# A minibinder against a Eubacterium leucine-rich repeat protein

The target was a leucine-rich repeat domain-containing protein from Eubacterium, possibly represented here by a single domain. Its site lay in loops, taking in Arg9 to Glu13, Glu32 to Pro37, Ser59, Tyr60, Asn64 and Asp82, a mixture of charged, polar and nonpolar groups.

Target sequence: VTIPEGITRIRFEAFKNCESLSTVNFNAVNCEGTVSPVFAGCKNLKTINIGSKVTLIGSYMFANVPAENIVLPTSVKEIDNDAFANS

The binder was a helical protein of 94 residues.

Starting design: LGFILNRDISEEKLKEVYKEFEKDKDLAKEFFRYLKENRDRFLKMIKTLSKEELEKIQHFLGQVIDIIEDDIEDKDLLNSAKENARAAQRLINQ

This is the structural model for those sequences.
């Protein structure tokens, strides 16, 4: 799935338990953090590609994901609390 | 509004209250004002809950935040509501 550059908010449970989801292209420049892991239950999410214009990794955005070796582009200026909790 | 701090948090009660908040978003906002004014009591109460109870509370808070987020003008209140839900989530993650 691709999260477009203009997205500023992800709705509650929008990606909860998406077991078929293996790759996220996270391009959202300034997307707000959440109150719980955005990709909760996405047990096959092995690949997260963070776009080169992303400035913010919001709270819980990549919490509890099985993906390894997530590369942060130099554009990232802020990583909020718990953005990568249990990952 | 005192149901949550008095641990009246059964699944049946939370579903009933959620339906009331769907009908009356101002009531949902007043609920979060109550939690903001009583944050220390709320934080103490959730530390006494089982993991199952914490998950129910966190889910409930997330649902209520979702229905008011687009209509709320008081950003401090919205941030307070989110921080209370995050406090519950941090306990779940322990």
């Amino acid at each position: 799935v691709t999260i477009p550059e203009g997205i500023t908010r992800i709705r509650f449970e929008a990606f909860k338990n998406c077991e078929s989801l293996s790759t996220v292209n996270f391009n959202a420049v300034n997307c707000e953090g959440t109150v719980s892991p955005v990709f909760a239950g996405c047990k096959n999410l092995k690949t997260i590609n963070i776009g080169s214009k992303v400035t913010l990794i919001g709270s819980y955005m990549f919490a509890n994901v099985p993906a390894e070796n997530i590369v942060l582009p130099t554009s990232v200026k802020e990583i909020d609390n718990d953005a990568f909790a249990n990952s | 509004l005192g149901f949550i701090l008095n641990r009246d948090i059964s699944e049946e009660k939370l579903k009933e209250v959620y339906k009331e908040f769907e009908k009356d978003k101002d009531l949902a906002k007043e609920f979060f004002r109550y939690l903001k004014e009583n944050r220390d009591r709320f934080l103490k109460m959730i530390k006494t809950l089982s993991k199952e109870e914490l998950e129910k509370i966190q889910h409930f808070l997330g649902q209520v935040i979702d229905i008011i987020e687009d209509d709320i003008e008081d950003k401090d209140l919205l941030n307070s509501a989110k921080e209370n839900a995050r406090a519950a989530q941090r306990l779940i993650n322990q």

All structures and effects on binding came from computational prediction, and none was measured. Each trial applied its swaps to the baseline, the best design up to that point. The starting design had no reliably predicted position on the target, so its residues had no assignable contacts.

## Helices 4 and 5 and their connecting loop

Trial 1 combined Gln63Met in the binder's helix 4, Asp70Thr in the following loop and Asn93His in helix 5. The swaps were predicted to render the binder less potent at binding the target. Its placement stayed uncertain, leaving no contacts to explain the decline, and the starting design remained the baseline.

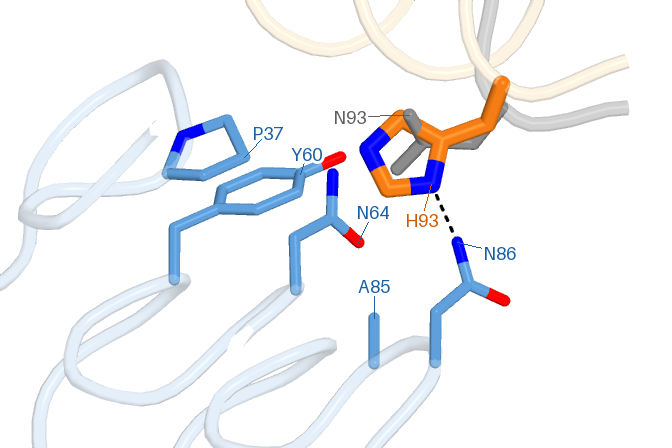
Asn93His near the target's Pro37, Tyr60 and Asn64, with old side chains gray, new ones orange and target residues blue, as in all close-ups. Dashes in these pictures mark polar contacts in a single prediction; the text follows the consensus of the predictions, so the two can differ.

Trial 2 paired His59Tyr in helix 4 with Asp70Gly in the loop. This variant was computed to be a weaker binder than the baseline, again without a dependable pose. Glycine removes a charge and frees the backbone, while tyrosine adds bulk, but neither could be singled out.

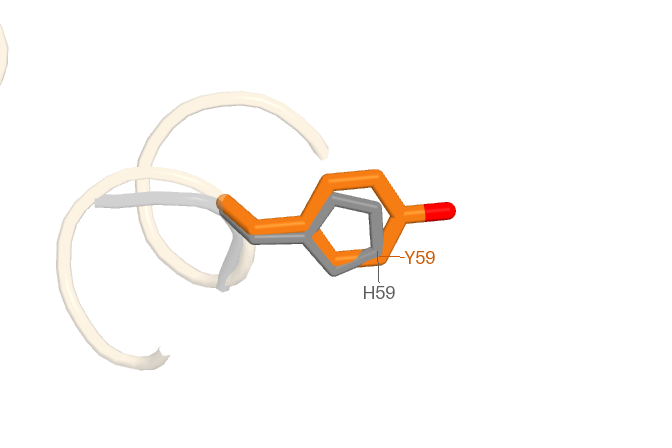
His59Tyr, with the old binder laid onto the new pose and no target residue near enough to draw.

Trial 3 lengthened an acid in helix 4, Asp66Glu, and exchanged a positive side chain for an aromatic one in helix 5, Arg86Tyr. With these swaps, the binder was expected to bind less avidly. No settled complex emerged to show why.

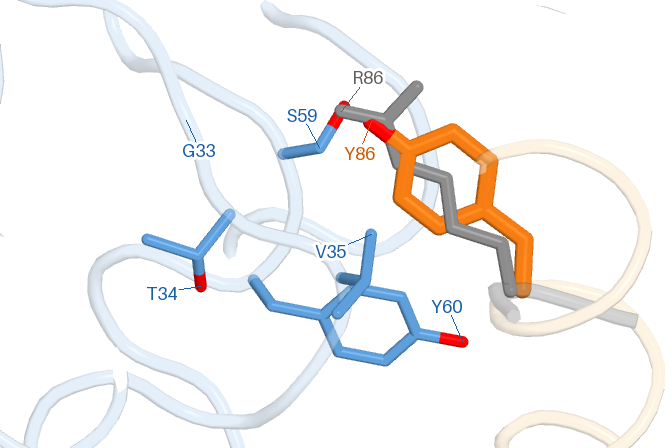
Arg86Tyr beside the target's Gly33, Thr34, Val35, Ser59 and Tyr60.

Trial 4 introduced Gln63Phe and Glu69Gln in helix 4, together with Arg90Glu in helix 5. The modeled complex suggested looser binding than in the baseline. The binder's position remained unresolved, so the added ring and shifted charges could not be tied to any contact.

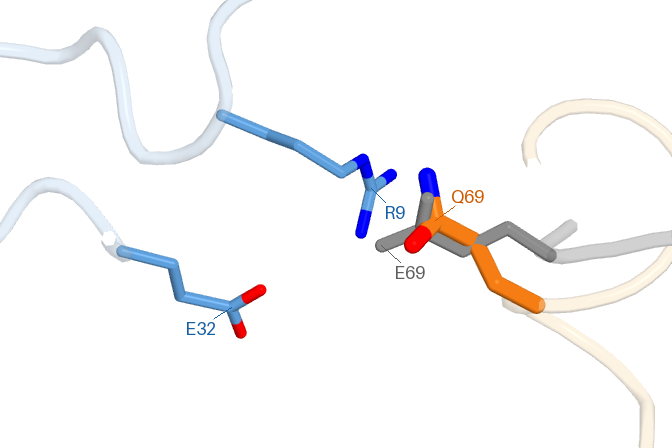
Glu69Gln near the target's Arg9 and Glu32.

Trial 5 trimmed two charged binder residues, through Asp70Ser in the loop and Arg86Ala in helix 5. In the prediction, this left the binder less sticky toward the target. Both swaps gave up groups able to form salt bridges, though without a trustworthy pose the cause was unknown.

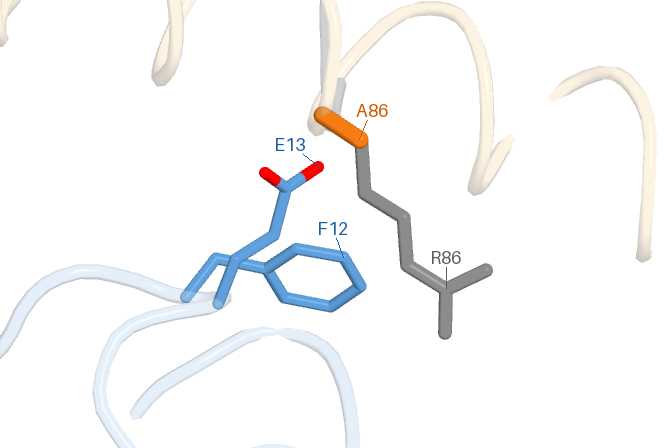
Arg86Ala with the target's Phe12 and Glu13, the old binder laid onto the new pose.

## The middle of helix 5

Trial 6 enlarged a small nonpolar residue, Ala85Leu, and reversed a nearby charge, Arg90Glu. The model suggested that the pair hindered recognition of the target. The extra hydrophobic surface brought no well-defined interface.

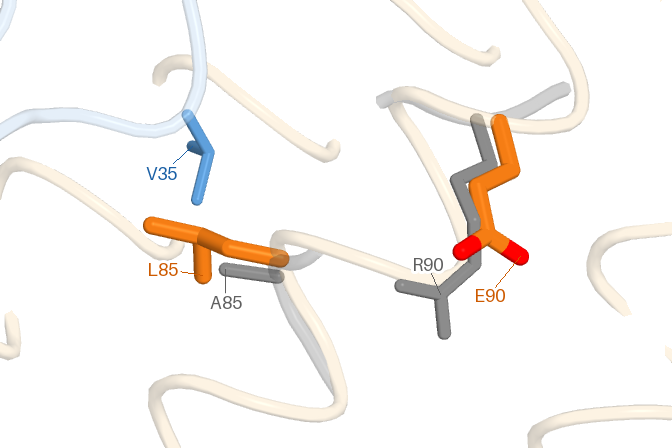
Arg90Glu and Ala85Leu with the target's Val35, the old binder laid onto the new pose.

Trial 7 again used Ala85Leu, this time with the shorter acid of Arg90Asp. The binder was predicted to be less potent than the baseline and still lacked a credible placement. Aspartate is generally unfavorable within helices, but the shared leucine could also have been responsible.

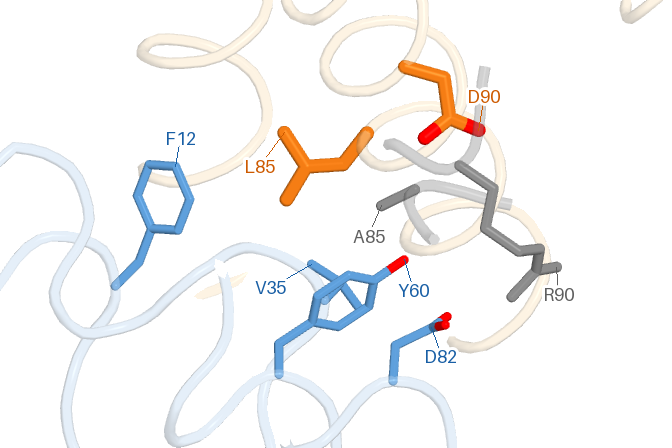
Ala85Leu and Arg90Asp with the target's Phe12, Val35, Tyr60 and Asp82.

Trial 8 altered adjacent binder residues, with Ala85Val and Arg86Asn. The variant was modeled as a weaker binder, and its pose was uncertain. Both new residues form helices less readily than those they replaced, which may have contributed. The baseline was still the starting design.

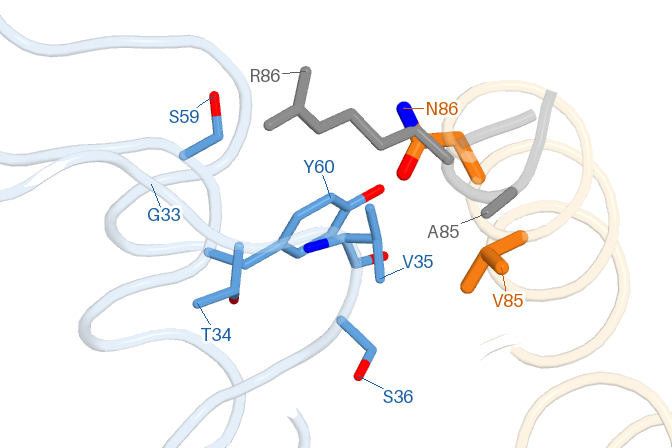
Arg86Asn and Ala85Val beside the target's Gly33 to Ser36, Ser59 and Tyr60.

## The far ends of helices 4 and 5

Trial 9 made Glu69Met at the end of helix 4 and Gln89Tyr in helix 5, replacing polar residues that had no established partners. With these swaps, the binder was expected to bind more avidly, and both entered the baseline.

A defined interface now appeared. The binder's Met69 lay against the target's Arg9 and Arg11, and its backbone hydrogen-bonded to Arg9. The binder's Tyr89 rested on the target's Ser36, Pro37 and Tyr60. Methionine can cover the nonpolar stems of arginines, and an aromatic ring sits well against proline and tyrosine. The swaps plausibly anchored opposite sides of the site, although their separate contributions were unknown.

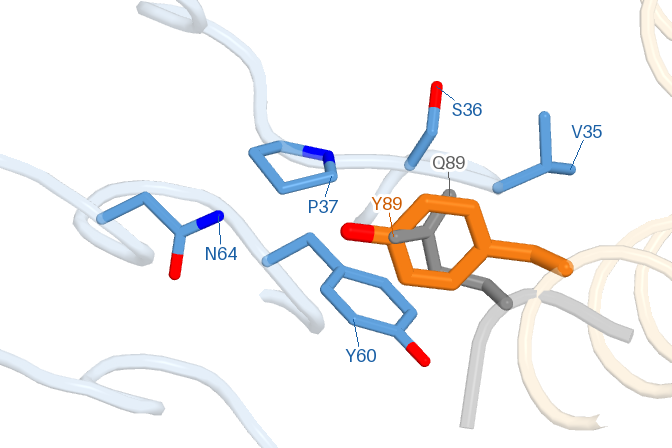
Gln89Tyr beside the target's Val35, Ser36, Pro37, Tyr60 and Asn64.

Trial 10 combined Asp70Glu in the loop with Leu78Thr in helix 5. The binder's Asp70 had formed a salt bridge with the target's Arg11, while Leu78 had only grazed the target's Arg9 and Glu32. The modeled complex suggested that the swaps loosened binding, and they were dropped.

Glu70 kept the salt bridge, but Thr78 made no lasting contact. The target's Arg11 also lost its hydrogen bond to the backbone of binder Asp66 and its packing with binder Met69. The longer acid may have displaced the arginine, or threonine may have unsettled the helices. Preserving one charge pair had not preserved its surroundings.

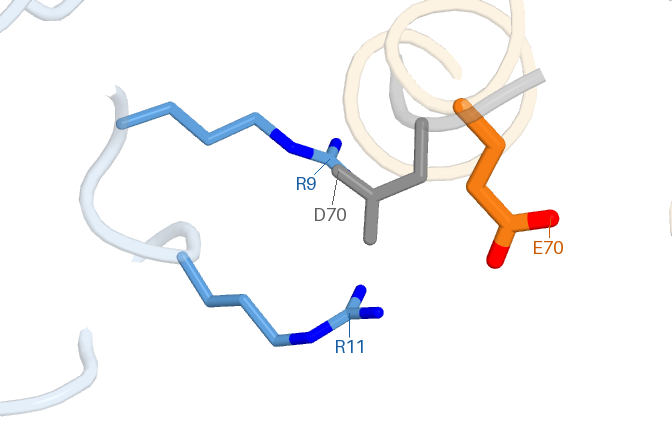
Asp70Glu with the target's Arg9 and Arg11.

## The helical faces opposite the target's Phe12 and Val35

Trial 11 placed Gln58Trp, His59Thr and Asp66Gln in helix 4. Gln58 had brushed the target's Phe12, Val35 and Ser36, and His59 had leaned on Phe12 while hydrogen-bonding to Glu13. Asp66 had packed against Arg11 and Phe12, with hydrogen bonds from its own backbone to Arg11 and to the backbone of Phe12 as well.

In the prediction, the swaps made the binder far less sticky, and the defined pose disappeared. Tryptophan may have crowded the site, threonine may have fallen short of its partners, and glutamine may have disturbed the hydrogen bonds. The baseline was kept.

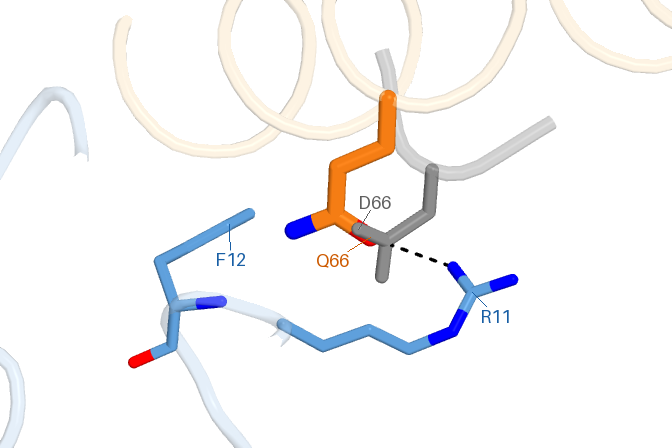
Asp66Gln with the target's Arg11 and Phe12.

Trial 12 brought Arg86Tyr and Tyr89Met into helix 5. The binder's Arg86 had hydrogen-bonded to the backbone of target Thr34 and lain across Val35 and Tyr60, while Tyr89 had covered Ser36, Pro37 and Tyr60. The model suggested that recognition was severely hindered, with no reliable pose remaining. A ring at position 86 probably could not copy arginine's flexible reach to the backbone, and methionine at 89 lacked tyrosine's flat face.

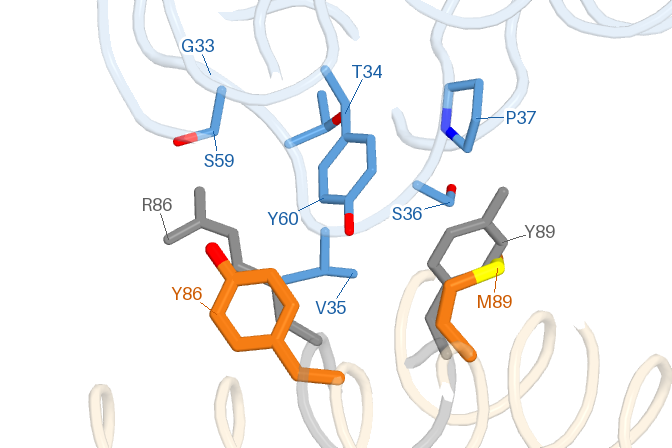
Arg86Tyr and Tyr89Met beside the target's Gly33 to Pro37, Ser59 and Tyr60.

Trial 13 joined Leu43Glu in helix 3 to Tyr89Gln, a return to the starting residue. Leu43 had made no persistent target contact, whereas Tyr89 had sat on the patch around the target's Pro37. The binder was predicted to become much less potent, and it could no longer be placed with confidence. Loss of the ring was a plausible cause, but a charge in place of leucine might also have damaged the binder's fold.

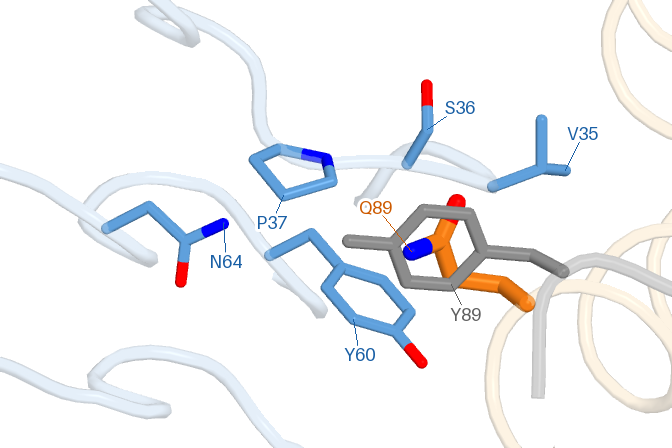
Tyr89Gln beside the target's Val35, Ser36, Pro37, Tyr60 and Asn64.

Trial 14 combined His59Phe, Ala85Ile and Arg86Tyr. On the binder, His59 had engaged the target's Phe12 and Glu13, Ala85 had touched Val35, and Arg86 had reached Thr34, Val35 and Tyr60. The variant was computed to be a far weaker binder, without a secure pose. Phenylalanine could not supply histidine's hydrogen bond, and isoleucine may have been too large against Val35. Greater hydrophobicity apparently did not compensate for altered shape and polar contacts, and the baseline stood.

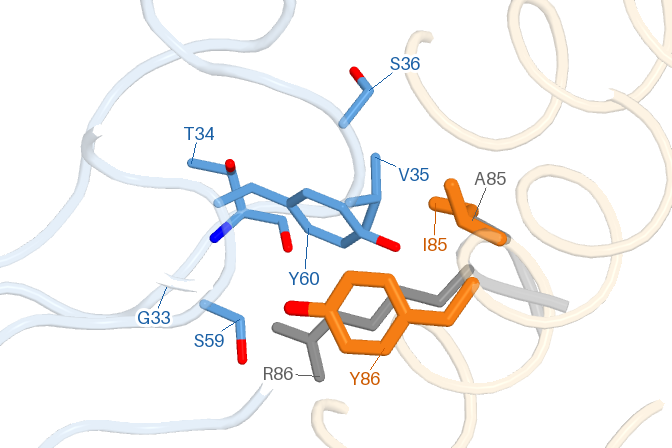
Arg86Tyr and Ala85Ile with the target's Gly33 to Ser36, Ser59 and Tyr60, the variant laid onto the earlier pose.

Trial 15 paired Gly2Ser, in the binder's opening loop, with Gln58His in helix 4. Gly2 had no regular target partner, and Gln58 had only skimmed the target's Phe12, Val35 and Ser36. With these swaps, the binder was expected to bind more avidly, and both were carried forward.

Ser2 made no steady contact, but His58 packed against Phe12 and Val35 and hydrogen-bonded to the backbone of Val35. A compact, polar ring seemed to suit this spot, where the larger tryptophan had accompanied a predicted loss. The contacts pointed to histidine, although it was not tested alone.

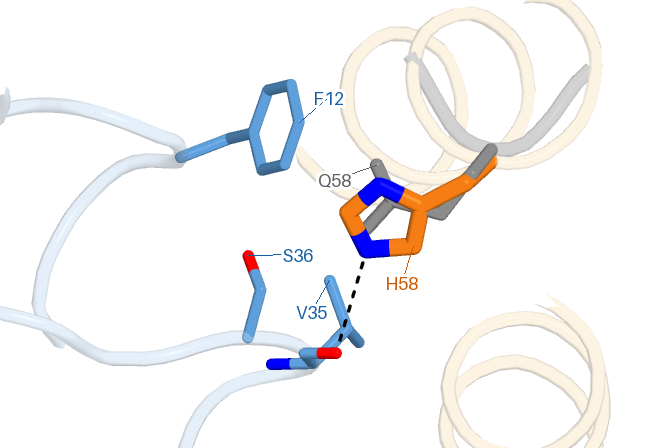
Gln58His with the target's Phe12, Val35 and Ser36.

Trial 16 replaced three charged binder residues, through Asp66Met, Lys82Tyr and Arg86Ile. Asp66 had contacted the target's Arg11 and Phe12, and Arg86 its Thr34, Val35 and Tyr60. Lys82 had formed a salt bridge with Glu32, hydrogen-bonded to the backbone of Gly33 and packed on Val35. The modeled complex suggested greatly loosened binding, and the pose became indeterminate. The replacements probably sacrificed both charge pairing and hydrogen bonds to the target's exposed backbone. None was retained.

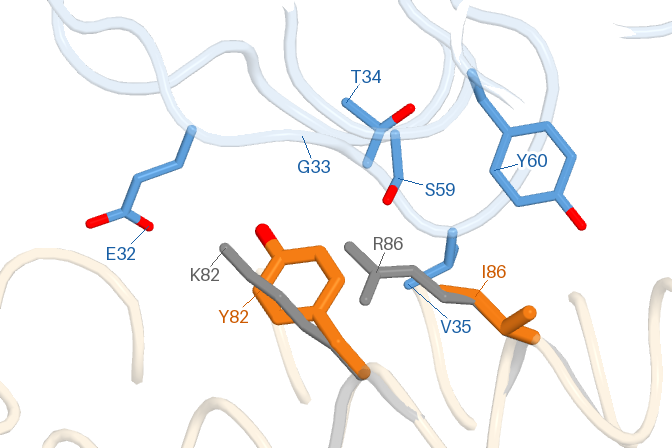
Arg86Ile and Lys82Tyr with the target's Glu32 to Val35, Ser59 and Tyr60, the variant laid onto the earlier pose.

## The periphery of the interface

Trial 17 introduced Asn6Phe in helix 1, Asp40Glu in helix 3 and Glu53Gln in helix 4. None of the old residues had maintained contact with the target. In the prediction, the swaps rendered the binder stickier, and all three joined the baseline. The new residues made no steady contact either, so the interface did not explain the gain. An effect on the binder's own fold was possible.

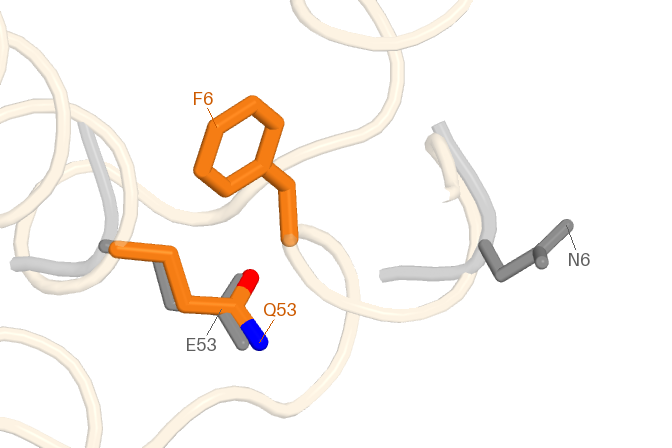
Asn6Phe and Glu53Gln, with the old binder laid onto the new pose and no target residue near enough to draw.

## The interface as a whole

The best design carried Gly2Ser, Asn6Phe, Asp40Glu, Glu53Gln, Gln58His, Glu69Met and Gln89Tyr. It was predicted to bind far better than the starting design, through a confidently modeled interface.

Final design: LSFILFRDISEEKLKEVYKEFEKDKDLAKEFFRYLKENRERFLKMIKTLSKEQLEKIHHFLGQVIDIIMDDIEDKDLLNSAKENARAAYRLINQ

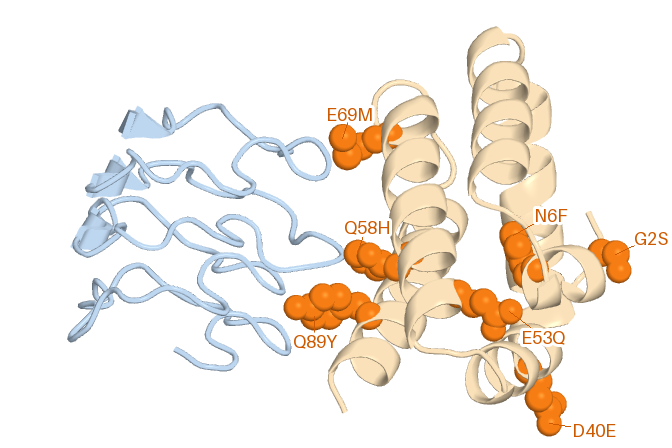
The final complex, with the target pale blue, the binder pale orange and side chains that differ from the start shown as orange spheres.

Along helix 4, the predictions favored a ring of binder residues around the target's Phe12. Histidines at 58 and 59 combined packing with hydrogen bonds, to the Val35 backbone and Glu13 respectively. Gln63 added packing, and the short acid Asp66 bonded to the Phe12 backbone. Next to these, the target's Arg9 and Arg11 were met by flexible, nonpolar Met69 and by salt bridges from Asp70.

Along helix 5, the predictions favored long, positive side chains at 82 and 86. Their stems covered the target's Val35 while their tips reached Glu32 and the backbone of Gly33 and Thr34. A small residue at 85 fitted against Val35, and an aromatic one at 89 covered Pro37 and Tyr60.

Because swaps always came in groups, these preferences remained inferences. The predictions argued against enlarging Ala85, lengthening or neutralizing Asp66 and Asp70, removing the ring of Tyr89, or trading His59, Lys82 and Arg86 for more hydrophobic residues. Above all, they favored side chains that could pack against these loops while also satisfying their charges and exposed backbone.